# Supplementary Note: Mutations in a 63-Residue Minibinder Against a DUF3219 Domain-Containing Protein

The target was a DUF3219 domain-containing protein from Bacillales; the sequence shown may be one domain of it.

Target sequence: MALQISTSVEVYGTQLMFVNSYHQIDLINGNKEGLSMTVSVYDNHLKGNLIEQRSYSFVPSVAIDALNFIAQGYIYLKAQPEYAGAVDIIEEGITA

Starting binder sequence: NSMSAKEALEENPNAFLVYLEKEFGVFSADELENMTPEEADEIMEEYGVTEEEFSRDYKDFMS

Backbone model:
């Protein structure tokens, strides 16, 4: 699972645009206030190049009928300004 | 009555996995999505946590 959205990053003073960059929650770490997520930003869905890593924190729902907390993490990301308009990507069934 | 980590994961996967992250640190998203109930018990054994200790701590976390 991941999000697709175009992003711009600064590299050595230059803004680079990555159309349809691939944003994936790769690591999760717990603490007293909730979960911290490390989001890896790749240049595209083939994950050829890691461009950036971002950190986010949220408090997941643990109700029995709640979505899994990784899915909740992506919902949290889509609520952030930098992910406005991001599209969900489901990669189940991809053979490497 | 004690609750095992296996039973906790089976009963409420999100709650157990949040507990696990808070108490024992960093896991990859793949490890969390693919964790079996048997692996949950094995993790407690690796950390030296008895079922009685787990049950007490987990129930406190859930309260």
């Amino acid at each position: 699972m991941a999000l697709q959205i175009s992003t711009s990053v600064e590299v050595y003073g230059t803004q680079l645009m990555f159309v349809n960059s691939y944003h994936q929650i790769d690591l999760i770490n717990g603490n007293k206030e909730g979960l911290s997520m490390t989001v890896s930003v790749y240049d595209n869905h083939l994950k050829g190049n890691l461009i950036e890593q971002r950190s986010y924190s949220f408090v997941p729902s643990v109700a029995i009928d709640a979505l899994n907390f990784i899915a909740q993490g992506y919902i949290y990301l889509k609520a952030q300004p930098e992910y406005a308009g991001a599209v969900d990507i489901i990669e189940e069934g991809i053979t490497a | 009555n004690s609750m095992s980590a296996k039973e906790a994961l089976e009963e409420n996967p999100n709650a157990f996995l949040v507990y696990l992250e808070k108490e024992f640190g960093v896991f990859s998203a793949d490890e969390l999505e693919n964790m079996t109930p048997e692996e949950a018990d094995e993790i407690m054994e690796e950390y030296g946590v008895t079922e009685e200790e787990f049950s007490r701590d987990y129930k406190d976390f859930m309260s």

Every structure, contact and change in binding described here was computed, and none was measured in the laboratory.

## Helix 2 and its flanking loops

The first candidate combined N14A and V18I, both in the binder's helix 2, with V26N in the loop that follows. It was predicted to bind more weakly than the starting design, which remained the baseline. The model had not settled on a dependable placement for either version, so no contacts could be compared. One possible factor is polarity: V26N exchanged a nonpolar side chain for a polar one, while N14A did the reverse.

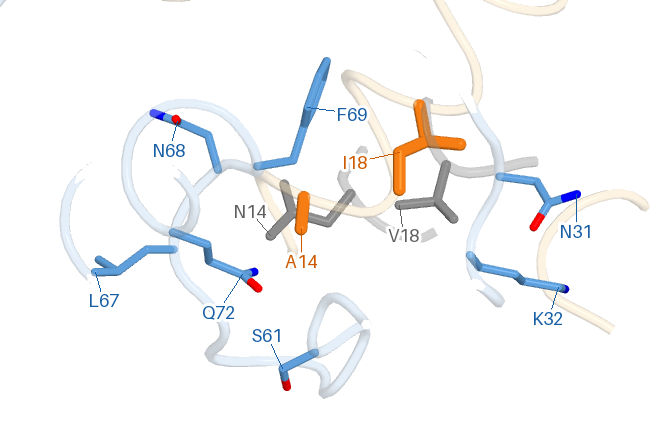
Close-up of N14A and V18I near target residues Asn31, Lys32, Leu67, Asn68 and Phe69, with the old side chains in gray, the new ones in orange and the target's residues in blue. These views use one predicted model apiece and draw its polar contacts as dashes; the text follows the consensus of the predictions, so the two can differ.

The next candidate carried N12W in the loop before helix 2, G25H in the loop after it, and E33L in helix 3. The modelled interface deteriorated, and the starting design stayed as the baseline. Again neither version had a reliable placement on the target, so the contacts offer no explanation. All three mutations introduced a larger or more nonpolar side chain, which evidently was not enough to improve the prediction.

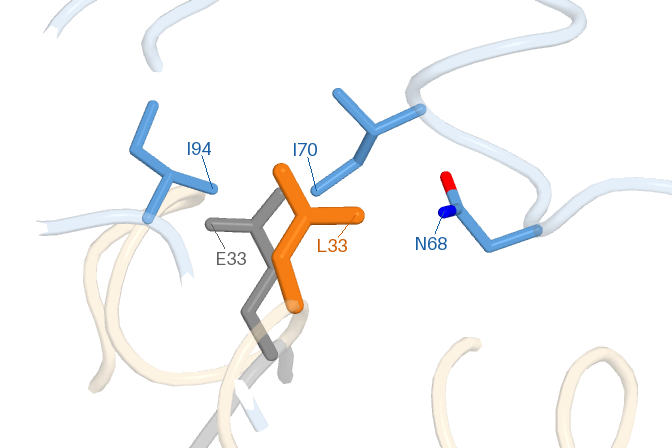
Close-up of E33L near target residues Asn68, Ile70 and Ile94.

Another candidate joined V18I and E21L, both in helix 2, to S63Q at the binder's C-terminus. It was predicted to bind far more tightly and became the new baseline, now with a well-defined placement. Ile18 lay against target residues Asn31, Lys32, Leu35, Pro60 and Phe69, and Leu21 against Ile28, Asn29 and Phe69; Gln63 made only a slight contact with Lys32. Replacing a charged glutamate with a nonpolar leucine plausibly suited the target's Ile28 and Phe69. The three mutations were not separated, though V18I had already appeared in a weaker candidate.

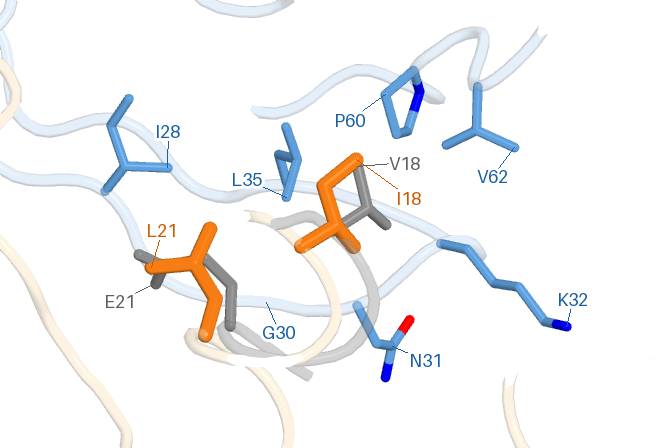
Close-up of V18I and E21L near target residues Ile28, Asn31, Lys32, Leu35 and Pro60.

The following candidate changed that baseline by N12P, K22Y and V26G. Binding was predicted to weaken greatly, so the baseline was kept. Before the change, the side chain of Asn12 hydrogen-bonded to the backbone of the target's Val62, Lys22 paired backbone to backbone with Gly30 and rested on Asn31, and Val26 covered Leu27 and Asn29. Afterwards the model no longer placed the binder dependably. A likely contributor is that proline and glycine could not supply the side-chain contacts they replaced, but the mutations cannot be told apart.

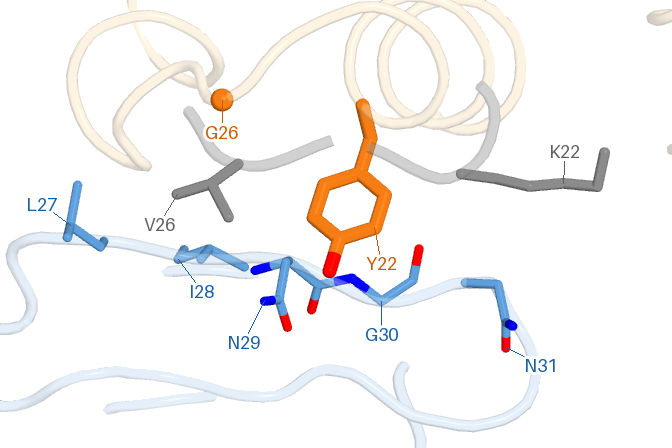
Close-up of K22Y and V26G, laid onto the earlier design's pose, near target residues Leu27, Asn29, Gly30 and Asn31.

## Helix 2 and the start of helix 3

Y19W in helix 2 and P37A in helix 4 made up the next candidate. The modelled interface improved, and both mutations were carried into the baseline. Neither position touched the target before or after, and the only recorded shift was a loss: Leu21 no longer contacted the target's Asn29. The contacts therefore do not explain the gain, which may have come from within the binder.

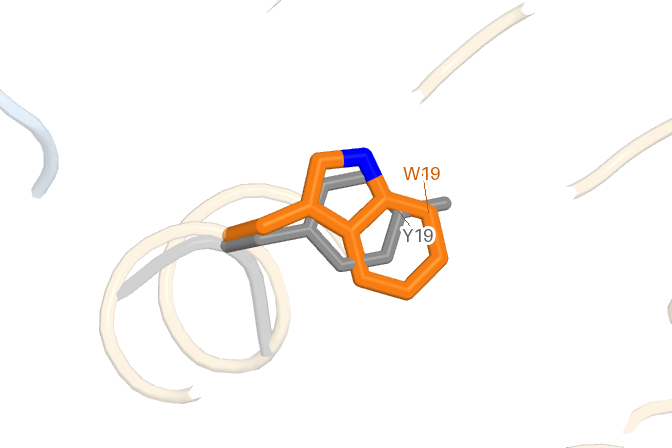
Close-up of Y19W, with no target residue near enough to be drawn.

I18V in helix 2 was then tried with A29P and D30E at the start of helix 3. This candidate was predicted to bind much more weakly and was set aside. Val18 kept Leu35 and Phe69 of the target and added Val62, but gave up Asn31, Lys32 and Pro60. Pro29 touched more target residues than Ala29 had, yet lost the backbone pairing with Asp26. Lys22 also lost its contacts with Gly30 and Asn31, and Phe61 its backbone hydrogen bond to Lys32. Proline's restricted backbone is a plausible cause, though not an isolated one; residue 30 met nothing on the target.

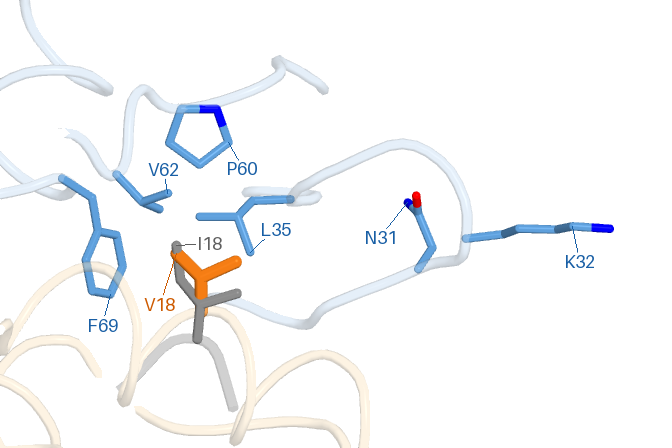
Close-up of I18V near target residues Asn31, Lys32, Leu35, Pro60, Val62 and Phe69.

I18V returned in a candidate with S2D near the N-terminus and V26Q in the loop after helix 2. Predicted binding was essentially unchanged, and the baseline stayed as it was. Val18 showed the same altered contacts as before, Gln26 still covered the target's Leu27 and Asn29, and residue 2 touched nothing. Lys22 again lost its pairing with Gly30, but Gly25 formed one with that same residue; Phe61 lost its contacts with Lys32. Valine and isoleucine are both nonpolar and similar in shape, which may be why the exchange was tolerated here. The comparison also shifts suspicion for the previous decline towards A29P, without proving it.

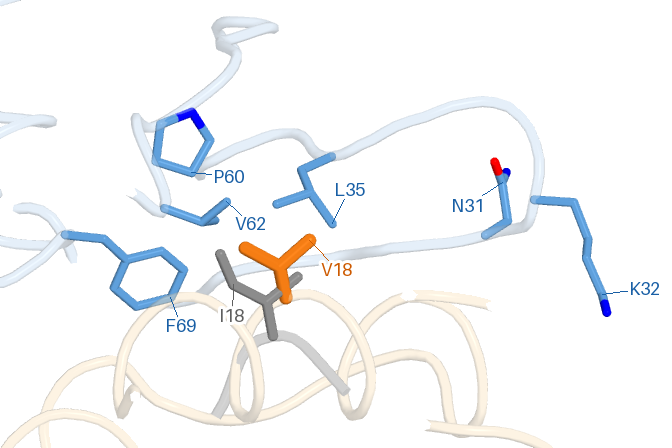
Close-up of I18V, in the candidate with S2D and V26Q, near target residues Asn31, Lys32, Leu35, Pro60, Val62 and Phe69.

The next candidate held N14S in helix 2 and S28A in the loop before helix 3. The modelled interface deteriorated sharply, and neither mutation was kept. In the baseline, the side chain of Asn14 hydrogen-bonded to the backbone of the target's Leu67 and Phe69 and lay against Val62, Asn68 and Phe69. Ser14 retained only Val62. Position 28 kept the same slight contacts with Asp26 and Leu27, so the loss points mainly to N14S: serine is probably too short to replace asparagine's reach.

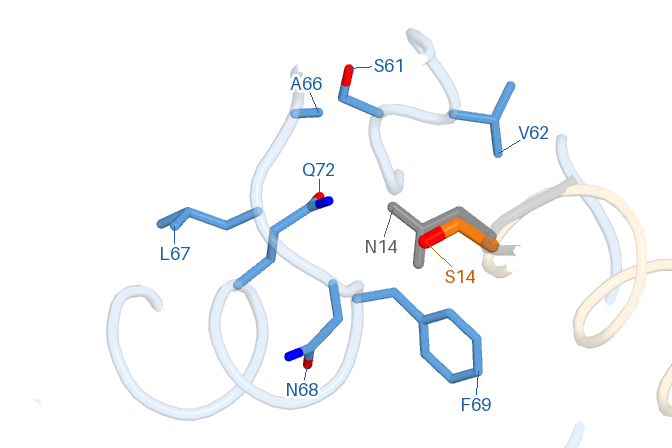
Close-up of N14S near target residues Val62, Ala66, Leu67, Asn68 and Phe69.

## Around the target's Phe69 and Ile70

L20V in helix 2, E39D in helix 4 and S55A in helix 5 were combined next. The candidate was predicted to bind more tightly and became the new baseline. None of the three positions contacted the target in either version. The one recorded change was a new contact between the binder's Ala15 and the target's Val62, too little to account for the improvement with any confidence.

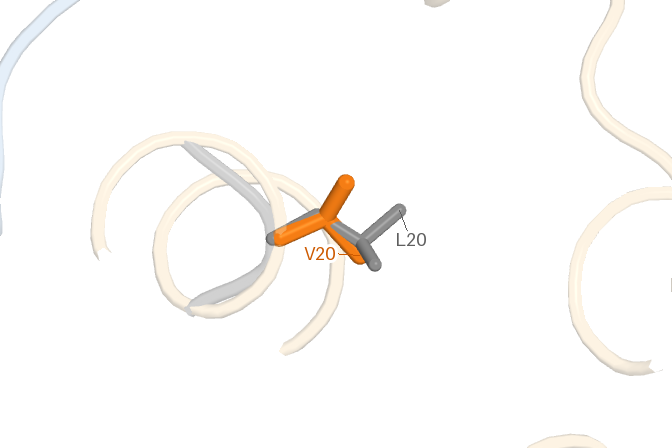
Close-up of L20V, with no target residue near enough to be drawn.

The candidate after that brought together L17I and K22R in helix 2 and E33L in helix 3. Binding was predicted to weaken greatly, and the baseline was retained. Ile17 still met the target's Phe69, and Leu33 still met Ile70. Arg22 kept Asn31 but lost the backbone pairing with Gly30. Elsewhere, Asn14 lost its contact with Asn68 and its hydrogen bond to Phe69, and Ala15 lost Val62. Arginine keeps lysine's positive charge but is bulkier, which may have disturbed the fit; the mutations were not separated.

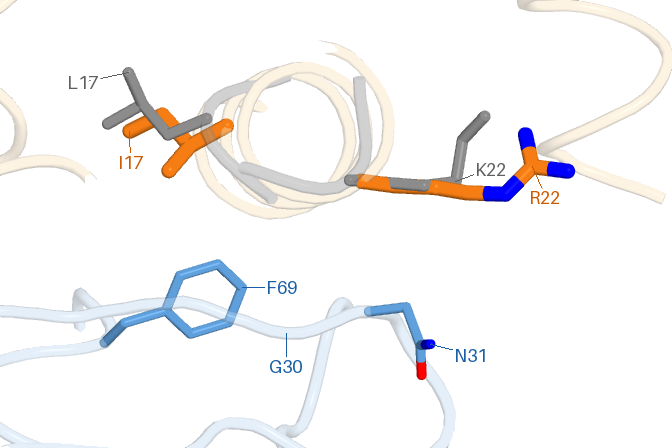
Close-up of L17I and K22R near target residues Gly30, Asn31 and Phe69.

N14A and W19Y in helix 2 were next paired with M35L in the loop after helix 3. The modelled interface deteriorated badly, leaving the baseline in place. The binder lost its dependable placement altogether. Trp19 and Met35 had not touched the target, whereas Asn14 had held the backbone of Leu67 and Phe69. Alanine has no polar side-chain group with which to form those hydrogen bonds, a probable reason for the decline, although the other two mutations may have contributed.

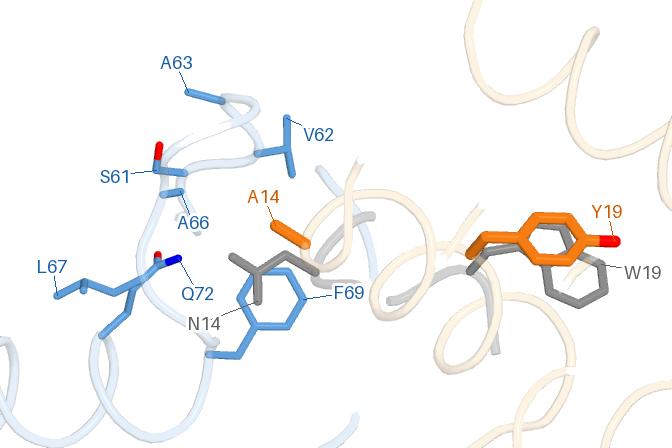
Close-up of N14A and W19Y near target residues Val62, Ala66, Leu67 and Phe69.

A further candidate placed N14Q in helix 2 alongside A29P and L32E in helix 3. It was predicted to bind much more weakly and was not carried forward. Before the change, Leu32 rested on the target's Ile28 and Phe69, Ala29 met Ile25 and paired with the backbone of Asp26, and Asn14 made its usual contacts; afterwards no reliable placement remained. Setting a negatively charged glutamate against nonpolar Ile28 and Phe69 was probably unfavorable, but any of the three mutations could have done harm.

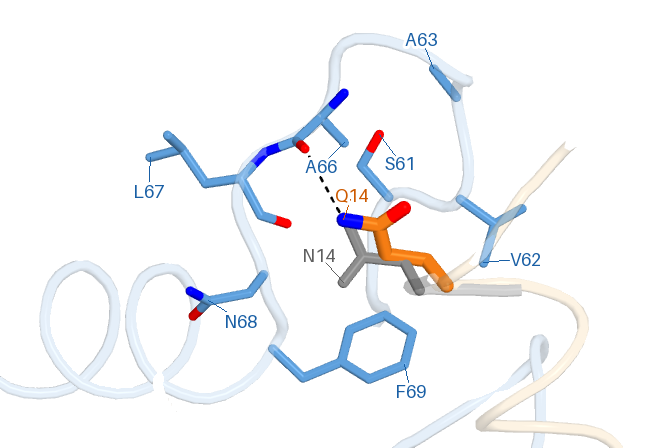
Close-up of N14Q near target residues Val62, Ala66, Leu67, Asn68 and Phe69.

E10K in helix 1, D41E in helix 4 and R56N in helix 5 formed the next candidate. Binding was predicted to strengthen, and all three mutations entered the baseline. None of these residues touched the target before or after. Asn12 gained a contact with the target's Ile64, but how the mutations brought that about, or whether it explains the gain, is not clear from the model.

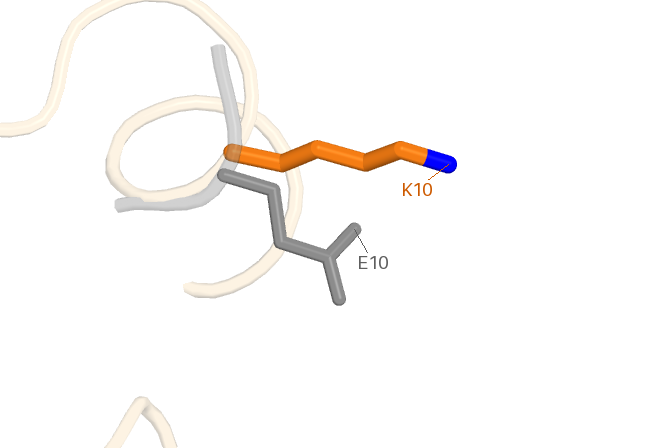
Close-up of E10K, with no target residue near enough to be drawn.

## Positions 18 and 32, and the C-terminal helix

I18F and K22Q in helix 2 were then tested with Q63M at the C-terminus. The candidate was predicted to bind far more weakly, so the baseline did not change. Phe18 kept Leu35, Pro60 and Phe69 of the target and reached Gly34 and Val62, but lost Asn31 and Lys32. Gln22 exchanged the backbone pairing with Gly30 for a side-chain hydrogen bond to the backbone of Asn31, and Met63 lost the slight contact with Lys32. Asn14 gave up Asn68 and its bond to Phe69, gaining one to Ala66. Phenylalanine's greater bulk may have shifted the helix, though this was not isolated.

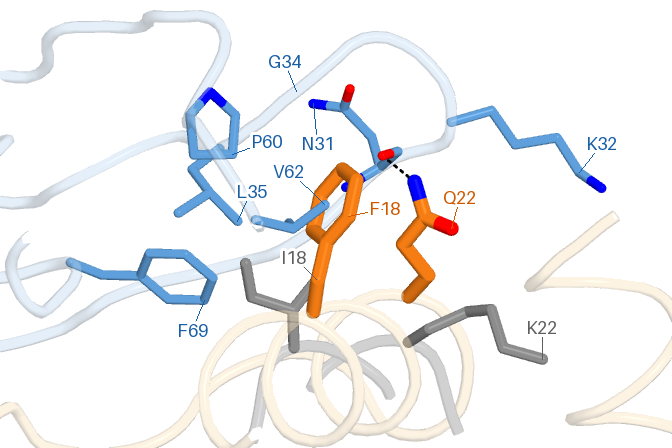
Close-up of I18F and K22Q near target residues Asn31, Lys32, Gly34, Leu35, Val62 and Phe69.

The next candidate had F27Q in the loop before helix 3 and L32H within that helix. The modelled interface deteriorated severely, and the baseline stood. Gln27 kept its pairing with the target's Ile28, as that bond runs between backbones. His32 still met Ile28 but lost Phe69, while Asn14 again lost Asn68 and its bond to Phe69, and Ala15 lost Val62. Histidine is more polar than leucine, a likely disadvantage beside these nonpolar residues, but F27Q cannot be excluded as a contributor.

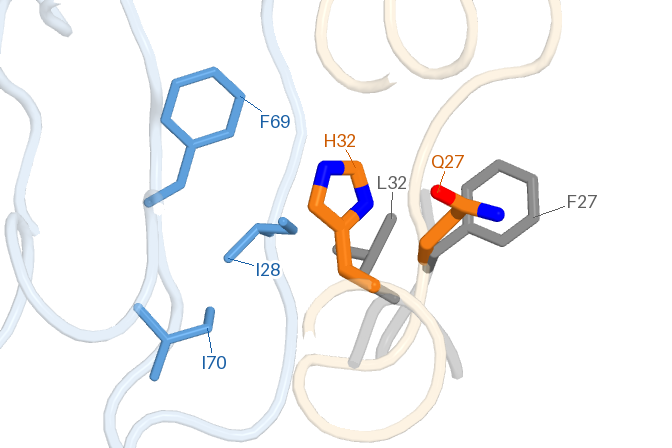
Close-up of F27Q and L32H near target residues Ile28, Phe69 and Ile70.

N12H in the loop before helix 2 was combined with N14D and I18T inside the helix. Predicted binding weakened greatly, and none of the changes was kept. The baseline's contacts from these positions, which spanned the target's Asn31 to Leu35 and Pro60 to Phe69, gave way to an undependable placement. Aspartate is close to asparagine in size but negatively charged, so charge may have mattered at position 14; the combined result cannot show how much.

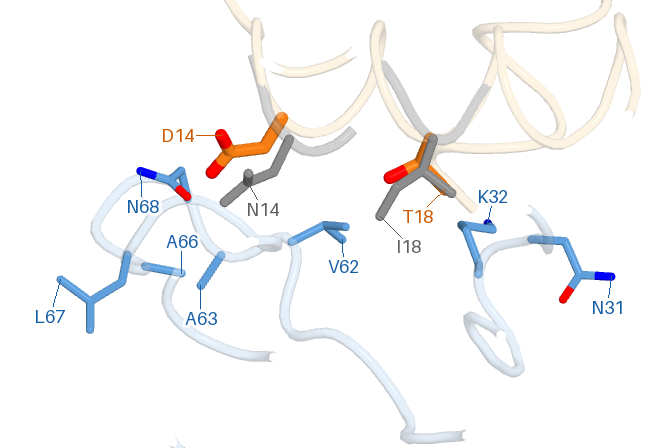
Close-up of N14D and I18T, laid onto the earlier design's pose, near target residues Asn31, Lys32, Val62, Leu67 and Asn68.

L32R in helix 3 was tried together with F61M in helix 5. This candidate was predicted to bind much more weakly, and the baseline was retained. Leu32 had rested on the target's Ile28 and Phe69, while Phe61 had lain against Lys32 and hydrogen-bonded to it through its backbone. No reliable placement survived. A positively charged arginine probably suited the nonpolar pair poorly, although the part played by F61M remains unknown.

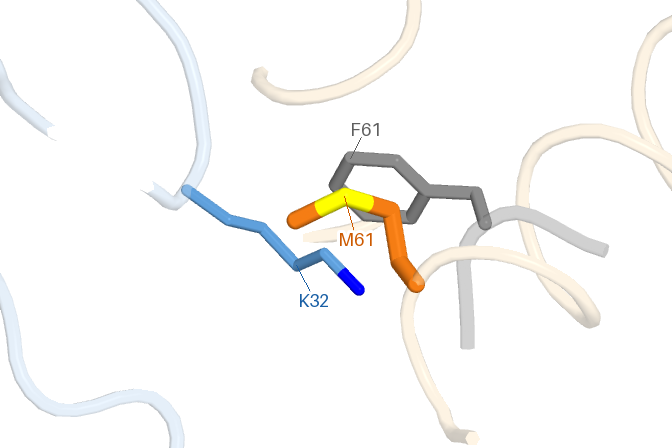
Close-up of F61M, laid onto the earlier design's pose, near target residue Lys32.

N14I and A15V in helix 2 were joined by A29F in helix 3. The modelled interface deteriorated drastically, and the baseline again stayed. Asn14's contacts, Ala15's contact with the target's Val62 and Ala29's backbone pairing with Asp26 were all lost along with the placement. Isoleucine cannot form asparagine's side-chain hydrogen bonds, a plausible cause, but the larger side chains at 15 and 29 may have contributed.

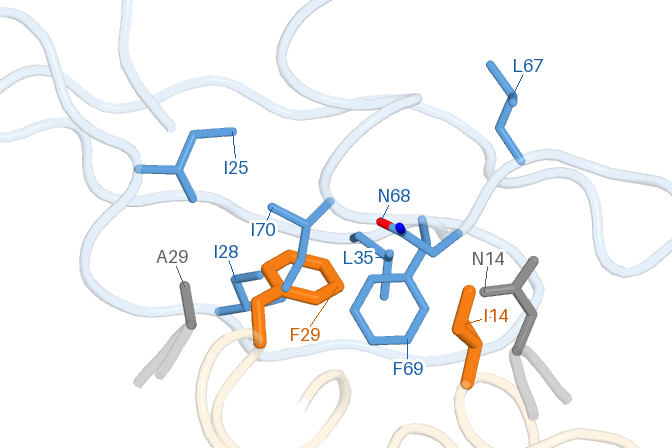
Close-up of N14I and A29F, laid onto the earlier design's pose, near target residues Ile25, Ile28, Leu67, Asn68 and Phe69.

## The best design

The best design was therefore the baseline established with E10K, D41E and R56N, which also carried V18I, E21L, S63Q, Y19W, P37A, L20V, E39D and S55A. It was predicted to bind far more tightly than the starting design, with a well-defined modelled interface.

Best binder sequence: NSMSAKEALKENPNAFLIWVLKEFGVFSADELENMTAEDAEEIMEEYGVTEEEFANDYKDFMQ

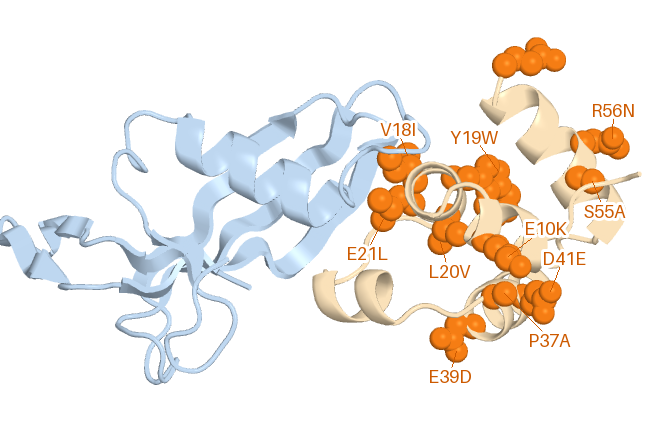
The whole complex, with the target in pale blue, the binder in pale orange and the side chains that differ from the start shown as orange spheres.

## What this target wants from a binder

The predictions favored a helix 2 that sets nonpolar side chains against the target's Leu35, Pro60 and Phe69 while keeping one precise polar contact. That contact was Asn14, whose side chain reached the backbone of Leu67 and Phe69. Alanine, serine, glutamine, aspartate and isoleucine all appeared there in weaker candidates; N14S gave the clearest evidence, and the rest came with more confounding changes.

At position 18, a mid-sized nonpolar residue was favored. Isoleucine and valine appeared nearly interchangeable in one comparison, whereas phenylalanine and threonine occurred only in much weaker candidates. Leucine at 21 arrived with the largest gain and faced Ile28 and Phe69, but was never tested alone. Leucine at 32 met the same pair, and glutamate, histidine and arginine there all accompanied steep predicted losses. Charged or strongly polar side chains are best avoided at that position.

Position 29 seemed to favor small alanine, which allowed backbone pairing with Asp26; proline and phenylalanine both came with large losses. Asn12, Lys22 and Phe61 are sensible to keep, though their individual value is less certain. Position 26 needs a side chain that covers Leu27 and Asn29, and glutamine did so about as well as valine.

Finally, some predicted gains came from mutations that never touched the target. Positions outside the interface are worth exploring, but these models do not explain why they helped.